# Reading side-chain changes in a minibinder against a DUF3298 protein

The target is a DUF3298 domain-containing protein from a Bacteroidales bacterium.

Target sequence: MSYETVKNYVLDLSSGELMSEGDIFSAGYDLALRPILQNALLEANDVKSIQELEDLGFFGVDEIMPNKNFLITDKGITYTFNKGEYSAYQLQIPQVFIPYPAVRSLLRENSIVSKLFRQQ

Starting binder sequence: EEEEEEELILSLQIRKKKGPENFKAQLRAYNDILWARLERVIEEFEEAVEQGEEVDEEEFRRKVRRQLRAIRLLKEIEEEFEEEEEEEEE

The two are predicted to dock like this:
């Protein structure tokens, strides 16, 4: 089977390291992000329920977890879930956007991401 | 303030297809972009000096280091993809 995968990297130029979710979010973020990711998927697919996502070809969304495959933008965080993680291969690779206000309580206080949120 | 406006994050997205890999072309394109950014930093400093403007040498060195760090990180990402390519049969 031939398929495309997407890998995202965020470079922290001040430290010289790749940025991780732990650099962005406080402890416990993996479970706290679940409802946020679910909502972002609903919005991305213009549906109102997980059942409707399943009808489109998604699966396992009730147990979705952040997968480290993210990009940072000036307005929020984008997650990419490669095919087979939570969606059938016939769907386009899902990408969801989370605005910073939606994760404000999860952001580490002194992170670069917190600074981007304040610049808005 | 001005330090908060100096963005220190660079986001990259790499799309990899199975089979004949074209990820090297994507990595080369990012590499060219990063080197062009470094050259721009140098050119702006040189133009300011040539025009007799006051220059901030510490800021210049900081900008150069930032671009070099990005180039180094890109090489680490390239190594990751080369390891994946070696795992595929040809």
């Amino acid at each position: 089977m031939s398929y495309e995968t997407v890998k995202n990297y965020v470079l922290d130029l001040s430290s010289g390291e790749l940025m991780s979710e732990g650099d962005i979010f406080s402890a416990g973020y993996d479970l706290a992000l679940r409802p946020i990711l679910q909502n972002a998927l609903l919005e991305a697919n213009d549906v109102k329920s997980i059942q409707e996502l399943e009808d489109l070809g998604f699966f396992g969304v009730d147990e979705i977890m952040p997968n480290k495959n993210f990009l940072i933008t000036d307005k929020g965080i984008t997650y990419t879930f490669n095919k087979g993680e939570y969606s059938a291969y016939q769907l386009q690779i899902p990408q969801v956007f989370i605005p910073y206000p939606a994760v404000r309580s999860l952001l580490r206080e002194n992170s670069i991401v917190s600074k981007l949120f304040r610049q808005q | 303030e001005e330090e908060e406006e100096e963005e220190l994050i660079l986001s990259l997205q790499i799309r990899k297809k199975k089979g004949p890999e074209n990820f090297k072309a994507q990595l080369r394109a990012y590499n060219d972009i990063l080197w062009a950014r470094l050259e721009r930093v140098i050119e702006e400093f040189e133009e300011a000096v040539e025009q007799g403007e006051e220059v901030d040498e510490e800021e210049f060195r900081r900008k150069v280091r930032r671009q070099l760090r990005a180039i180094r990180l890109l090489k680490e990402i390239e190594e990751e993809f080369e390891e994946e390519e070696e795992e595929e049969e040809e």

Every structure and binding outcome described here comes from computation, not from experiment.

## 1. L10E

The starting binder is the first template, the best design so far on which a variant is built. How does L10E, in its strand, compare?

Result: The variant scores below the template. Binder L10 pairs its backbone with target L11 and also rests against that residue. Glutamate gives no reliable model of the complex, plausibly because a charge suits this nonpolar contact poorly.

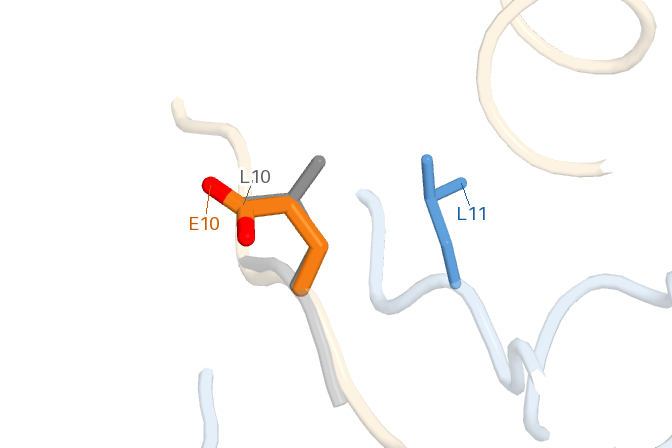
Binder L10E beside target L11, with the old side chain in gray, the new one in orange and the target in blue. The close-ups each come from a single predicted structure, whose polar contacts are dashed; the text counts only contacts that most of the models share.

## 2. I77Y/E84D

What follows from I77Y/E84D in the binder's second helix?

Result: A large predicted loss. In the template, binder I77 lies against target Y9, and binder E84 forms a salt bridge with target K7. The variant cannot be placed with confidence. Tyrosine may crowd the interface, or the shorter aspartate may fall short of the lysine, but the two effects cannot be separated.

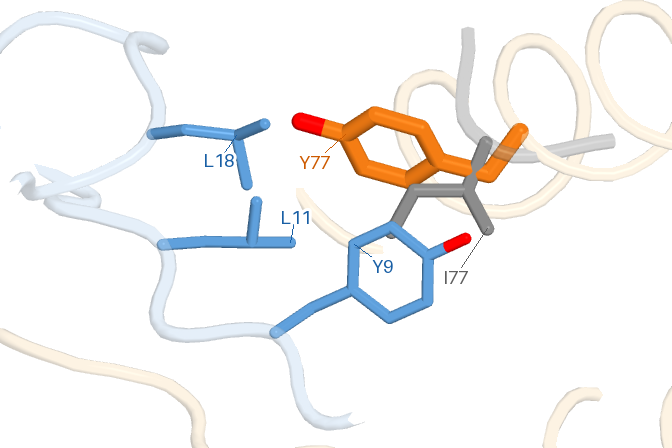
Binder I77Y with target Y9, L11 and L18.

## 3. I14V

Does I14V, which removes one carbon from a strand side chain, change the ranking?

Result: It ranks far lower. Binder I14 makes a backbone hydrogen bond with target K7 and touches target Y9, whereas the valine variant has no dependable bound model. Reduced contact with the tyrosine is possible, but the contacts do not explain so large an effect.

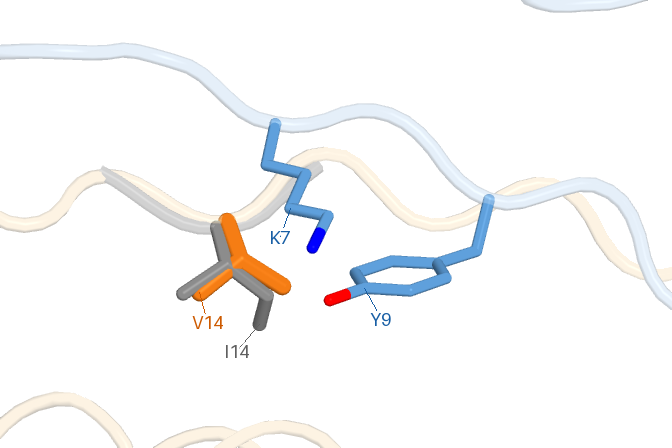
Binder I14V with target K7 and Y9.

## 4. L8V/S11I

How does the binder fare with L8V/S11I, in the strand and the loop before it?

Result: It is inferior by the score. Binder V8 keeps the backbone bond to target L13 and trades contact with S14 for I112. Binder I11 touches target V10, L71 and I72 but lacks serine's hydrogen bond to the I72 backbone. Bonds from binder Q13 to target Q95 and binder E80 to target Y9 also disappear. The added contacts may not repay these polar losses.

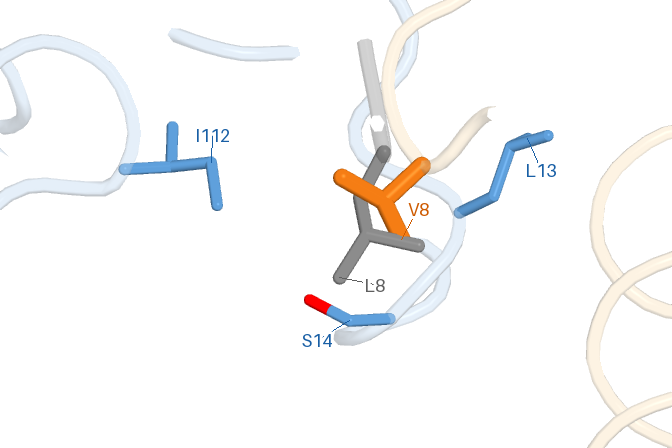
Binder L8V with target L13, S14 and I112.

## 5. R72K/E80P

What is the effect of R72K/E80P in the second helix?

Result: The pair brings a predicted loss. Binder position 72 has no lasting target contact with either residue. Proline removes the salt bridge from binder E80 to target K7 and the hydrogen bond to target Y9, and binder F81 and E84 lose their contacts too. That spread suggests proline disturbs the helix, though it is not tested alone.

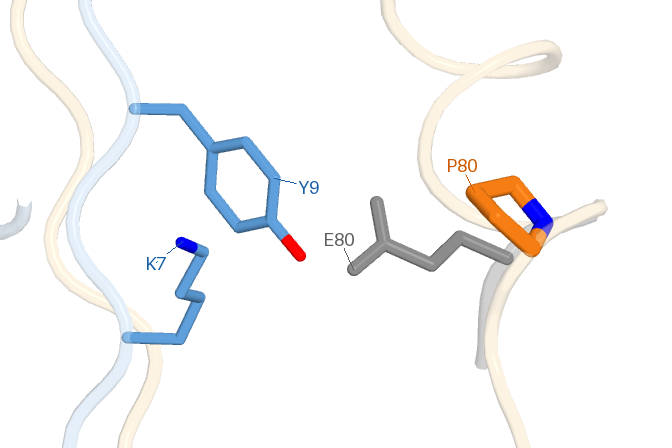
Binder E80P with target K7 and Y9.

## 6. L10G/S11N

Where does L10G/S11N, at adjacent strand positions, rank?

Result: Far lower than the template. Binder L10 normally lies against target L11, while binder S11 touches target L71 and bonds to the I72 backbone. No trustworthy arrangement emerges for the variant. Glycine removes a nonpolar side chain and may loosen the strand, but this pair cannot show what asparagine contributes.

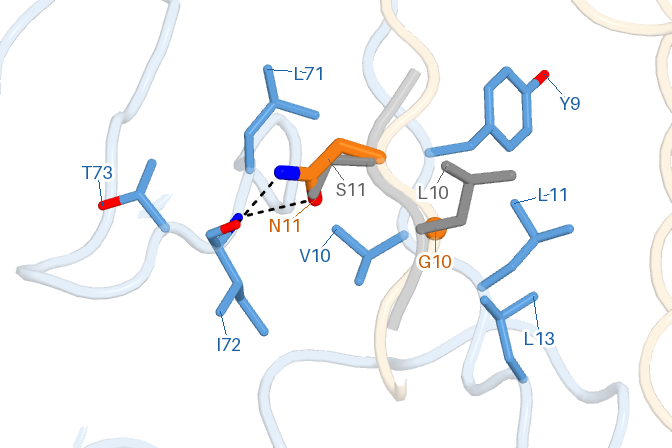
Binder L10G/S11N with target Y9, V10, L11, L13, L71, I72 and T73.

## 7. E7D/I14P

What happens with E7D in the opening loop and I14P in the strand?

Result: The variant scores about level with the template, which is retained. Binder position 7 makes no steady contact either way. Binder P14 still touches target Y9 but, with no amide hydrogen, loses the backbone bond to K7. Binder K16 bonds to target E4 instead of T5, and binder L34 and R66 reach target L13 and S15, respectively. These gains may compensate, though why proline is tolerated where valine is not remains unclear.

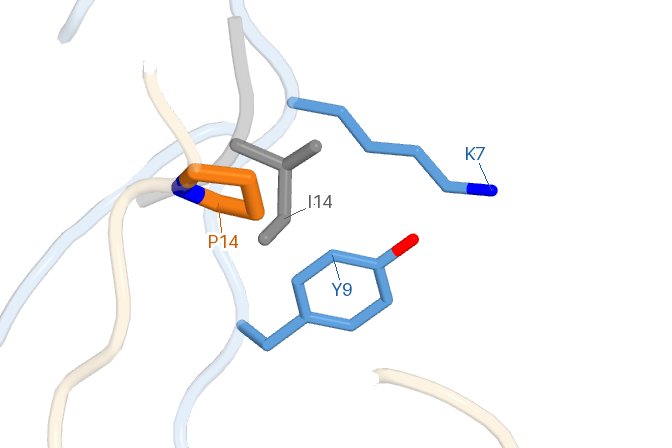
Binder I14P with target K7 and Y9.

## 8. E4S

Does E4S, removing a charge near the binder's N-terminus, matter?

Result: The ranking is essentially unchanged, and the substitution is not kept. Binder E4 has no persistent partner, and serine only grazes target Q119. This loop position seems to contribute little to the interface.

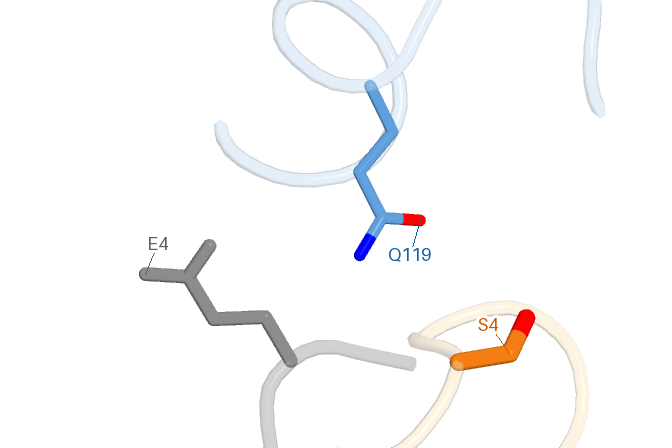
Binder E4S near target Q119, with the old binder overlaid on the new pose.

## 9. R69Y/I77E

How does R69Y/I77E, in the second helix, compare with the template?

Result: It scores far below. Binder R69 sits against target G16 and binder I77 against target Y9, but the variant's placement is too uncertain to assign new contacts. Glutamate may be unwelcome at a nonpolar contact, although the tyrosine could also be responsible.

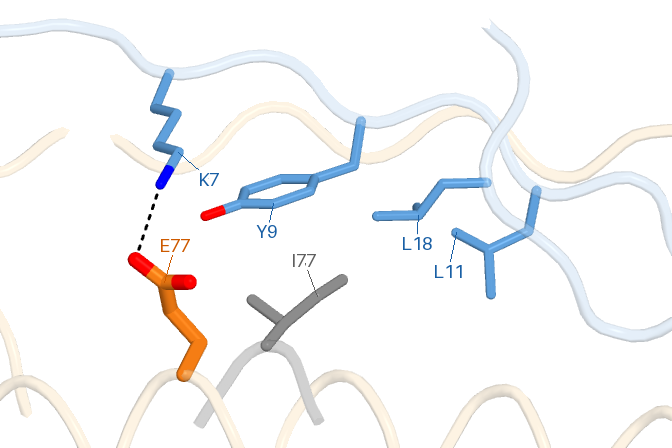
Binder I77E with target K7, Y9, L11 and L18.

## 10. L10A

What does L10A, a small nonpolar replacement in the strand, do?

Result: The predicted loss is large. Leucine's contact with target L11 gives way to a complex that cannot be modelled reliably. Alanine can make the same backbone bonds and adds no charge, so, alongside the glutamate and glycine variants, this suggests that binder position 10 needs nonpolar bulk.

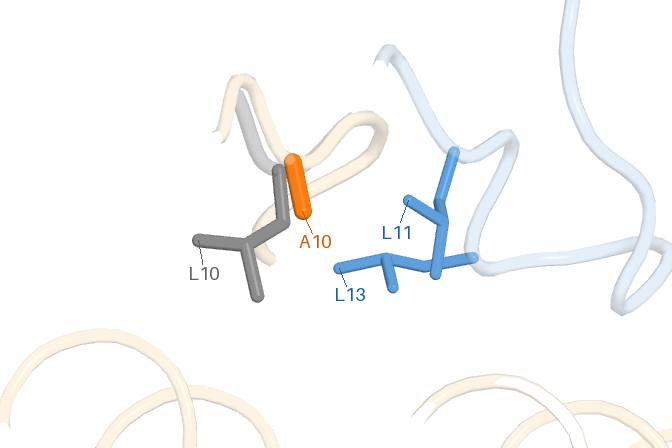
Binder L10A with target L11 and L13.

## 11. K16T

How does K16T, at the end of the strand, score?

Result: Below the template. Binder T16 preserves the backbone pairing with target T5 and adds another hydrogen bond to it. Elsewhere, binder E80 loses its bond to target Y9, and binder F81 leaves target K7 and Y9. The local gain appears to be outweighed by poorer contact along the helix.

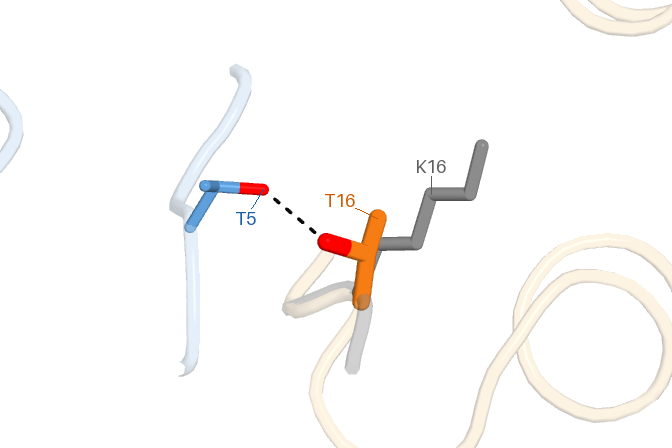
Binder K16T with target T5.

## 12. S11N/R66A

What comes of combining S11N in the strand with R66A in the second helix?

Result: A large predicted gain, and this variant becomes the template. Like serine, binder N11 touches target L71 and hydrogen-bonds to the I72 backbone. Binder A66 meets target S15, whereas arginine lay against L13. Binder I9 gains contact with target V10 and binder L12 with target Y9, while binder I14 and E80 lose their links to that tyrosine.

Asparagine may fit the polar site better, or removing the long arginine may let the helix settle. Neither substitution is isolated, but the outcome points to glycine as the likelier problem in L10G/S11N.

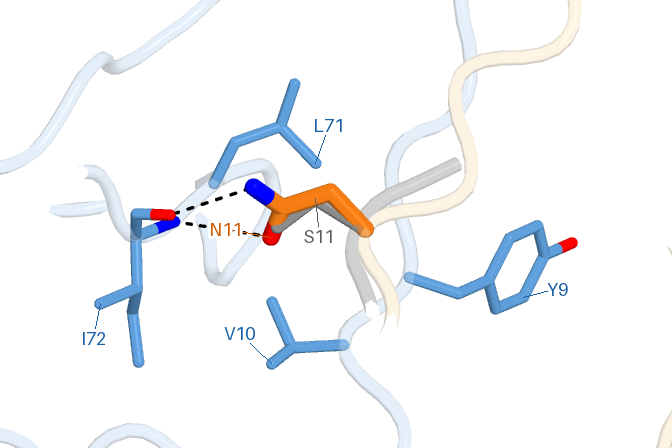
Binder S11N with target Y9, V10, L71 and I72.

## 13. I9R

On this template, what does I9R in the strand change?

Result: The two designs rank about equally, and I9 stays. Isoleucine nestles against target V10, I72 and I112. Arginine retains V10 and gives up I112, while bonding to the I72 backbone and forming a salt bridge with target D74. The polar gains seem to balance the lost nonpolar contact.

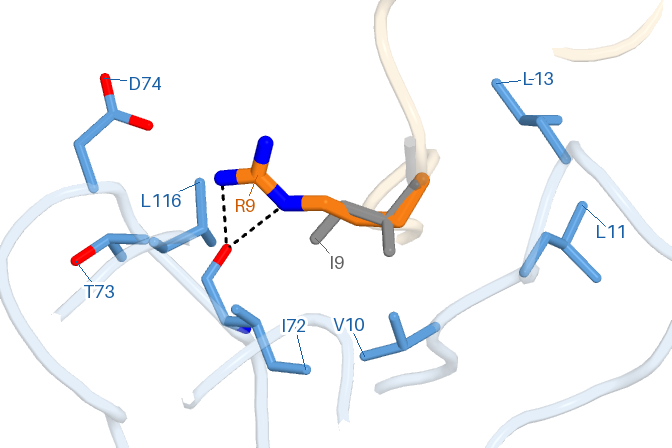
Binder I9R with target residues including V10, I72 and D74.

## 14. L10M/I14E

How does the strand respond to L10M/I14E?

Result: The variant ranks lower. Both positions keep their backbone bonds. Binder M10 touches target L13 but loses leucine's packing with L11, and binder E14 adds a hydrogen bond to target Y9. Binder L12 also parts from target L11, and binder F81 from target K7 and Y9. Thinner nonpolar coverage may explain the drop, with neither substitution singled out.

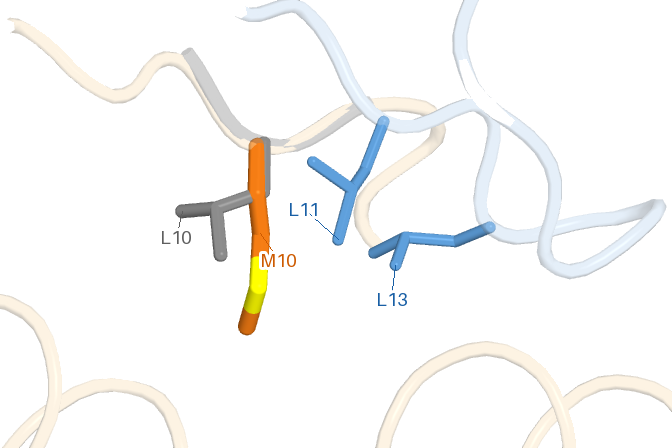
Binder L10M with target L11 and L13.

## 15. L12V/L34F

What is the outcome of L12V in the strand with L34F in the first helix?

Result: The template is superior by the score. Binder V12 keeps its backbone bond and side-chain contact with target Y9 but no longer reaches L11. Binder L34 skims target L11 and L13, whereas F34 makes no stable contact. Binder L73 loses target L11 and binder R37 loses target L13. New contacts, including a salt bridge from binder E80 to target K7, apparently cannot offset uncovering these leucines.

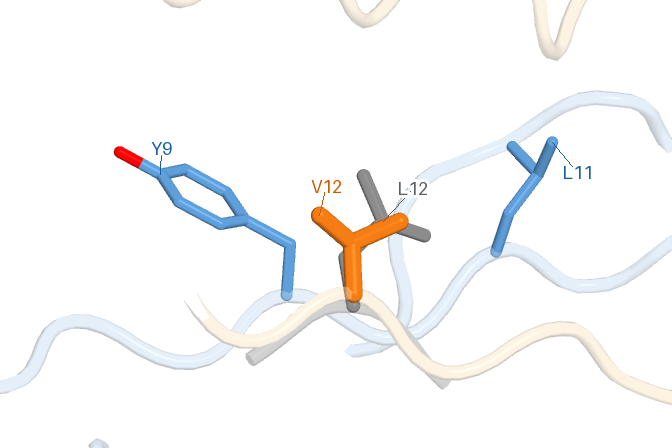
Binder L12V with target Y9 and L11.

## 16. A70F

How does A70F, adding an aromatic ring to the second helix, fare?

Result: It scores far below the template. Binder A70 only brushes target G16, while phenylalanine contacts L11, D12, L13, G16 and E17. However, binder A66 loses target S15, and binder L73 loses target L11 and E17. The ring may act as a wedge, making its own contacts at its neighbors' expense.

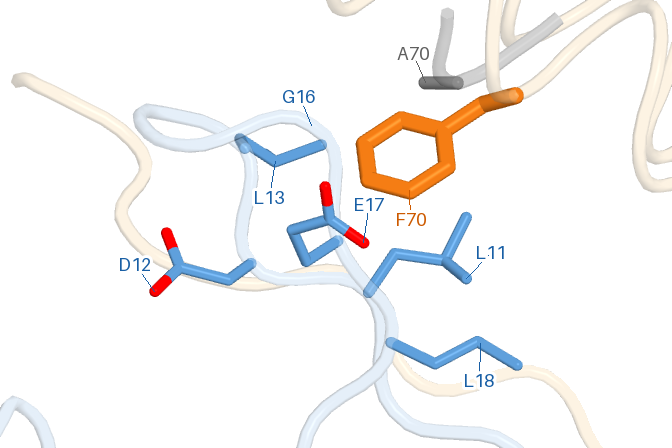
Binder A70F with target L11, D12, L13, G16, E17 and L18.

## 17. L12Y/K16Y

Where does L12Y/K16Y, placing two tyrosines in the strand, leave the design?

Result: Far inferior by the score. Backbone pairing survives at both positions, and binder Y16 adds contacts with target T5 and K7. Binder Y12 still touches target Y9 but loses L11. Although binder A70 now reaches target L11, binder L73 leaves it, and binder F81 leaves target Y9. Either ring may upset how strand and helix share this surface.

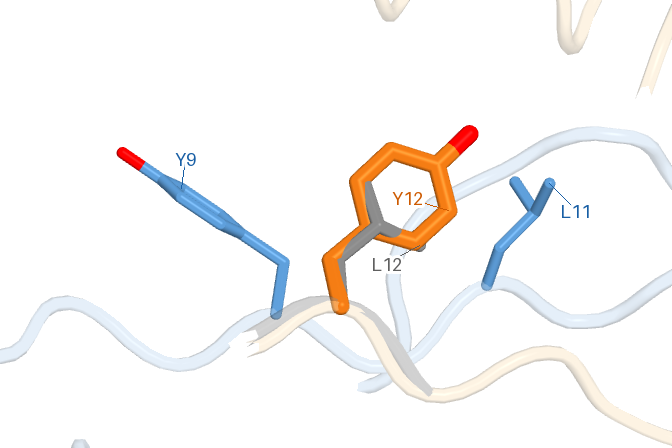
Binder L12Y with target Y9 and L11.

## 18. A70E

What does A70E, an acidic residue in the second helix, bring?

Result: It brings a large predicted loss. Alanine makes only glancing contact with target G16, and glutamate yields no convincing bound arrangement. Together with A70F, this suggests limited room at binder position 70. Repulsion from nearby target D12 and E17 could add to the cost.

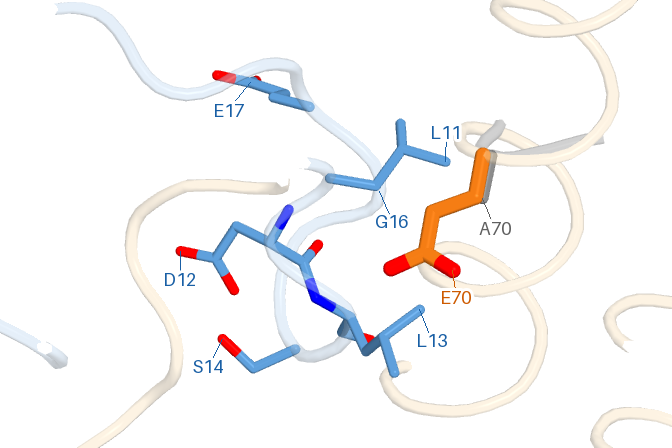
Binder A70E overlaid on the earlier design's pose, with target L11, D12, L13, S14, G16 and E17.

## 19. L73V

Does L73V, shortening a side chain in the second helix, shift the ranking?

Result: The variant ranks higher and becomes the template. Binder L73 touches target L11 and E17, whereas valine touches L11 and L18. Binder A70 gains target L11, binder I77 gains target L18 and binder R15 gains target E4, though binder Q13 loses its bond to target Q95. The smaller side chain may seat the helix more snugly on the target's leucines.

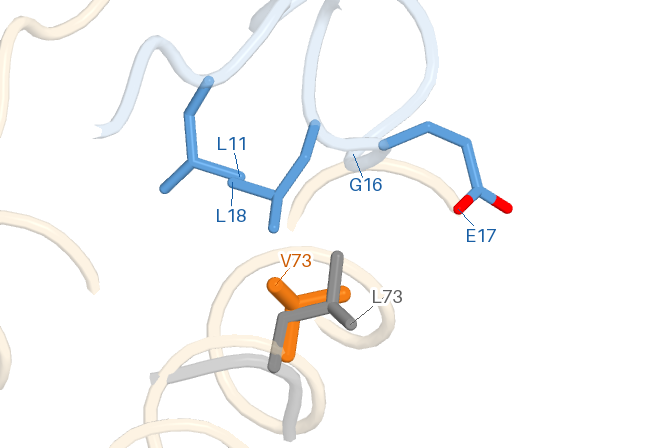
Binder L73V with target L11, G16, E17 and L18.

## The resulting design

The best design carries S11N/R66A/L73V. It scores far above the starting binder, and its interface is predicted with confidence.

Final binder sequence: EEEEEEELILNLQIRKKKGPENFKAQLRAYNDILWARLERVIEEFEEAVEQGEEVDEEEFRRKVRAQLRAIRVLKEIEEEFEEEEEEEEE

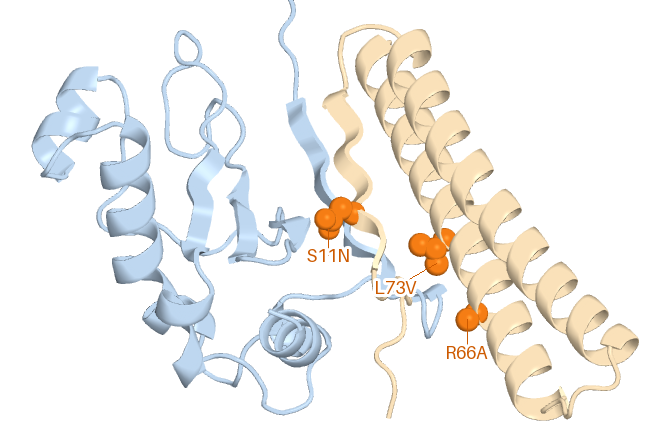
The final complex, with the target in pale blue, the binder in pale orange and the side chains changed by S11N/R66A/L73V as orange spheres.

## What this target wants from a binder

The predictions favor a strand that pairs with the target's backbone, flanked by a closely seated helix. Binder L8, L10, L12, I14 and K16 bond to target L13, L11, Y9, K7 and T5, respectively. Leucine is preferred at binder positions 10 and 12, where it covers target L11. Binder position 11 appears to suit a compact polar residue that bonds to the target I72 backbone, while position 9 accepts isoleucine or arginine.

Along the helix, the models favor alanine at binder position 70, valine at 73, and alanine at 66 when combined with N11. Nonpolar binder I77 and F81 cover target Y9. Salt bridges join binder R15, R69 and E84 to target E4, E17 and K7, respectively.

The predictions argue against small or acidic residues at binder position 10, bulky or acidic ones at 70, valine at 14 and threonine at 16. Replacing binder I77 or putting proline at 80 also looks unfavorable, though only paired substitutions support this. Variants that separate binder position 73 from target L11, or binder F81 from target Y9, consistently rank lower, even when they gain contacts elsewhere.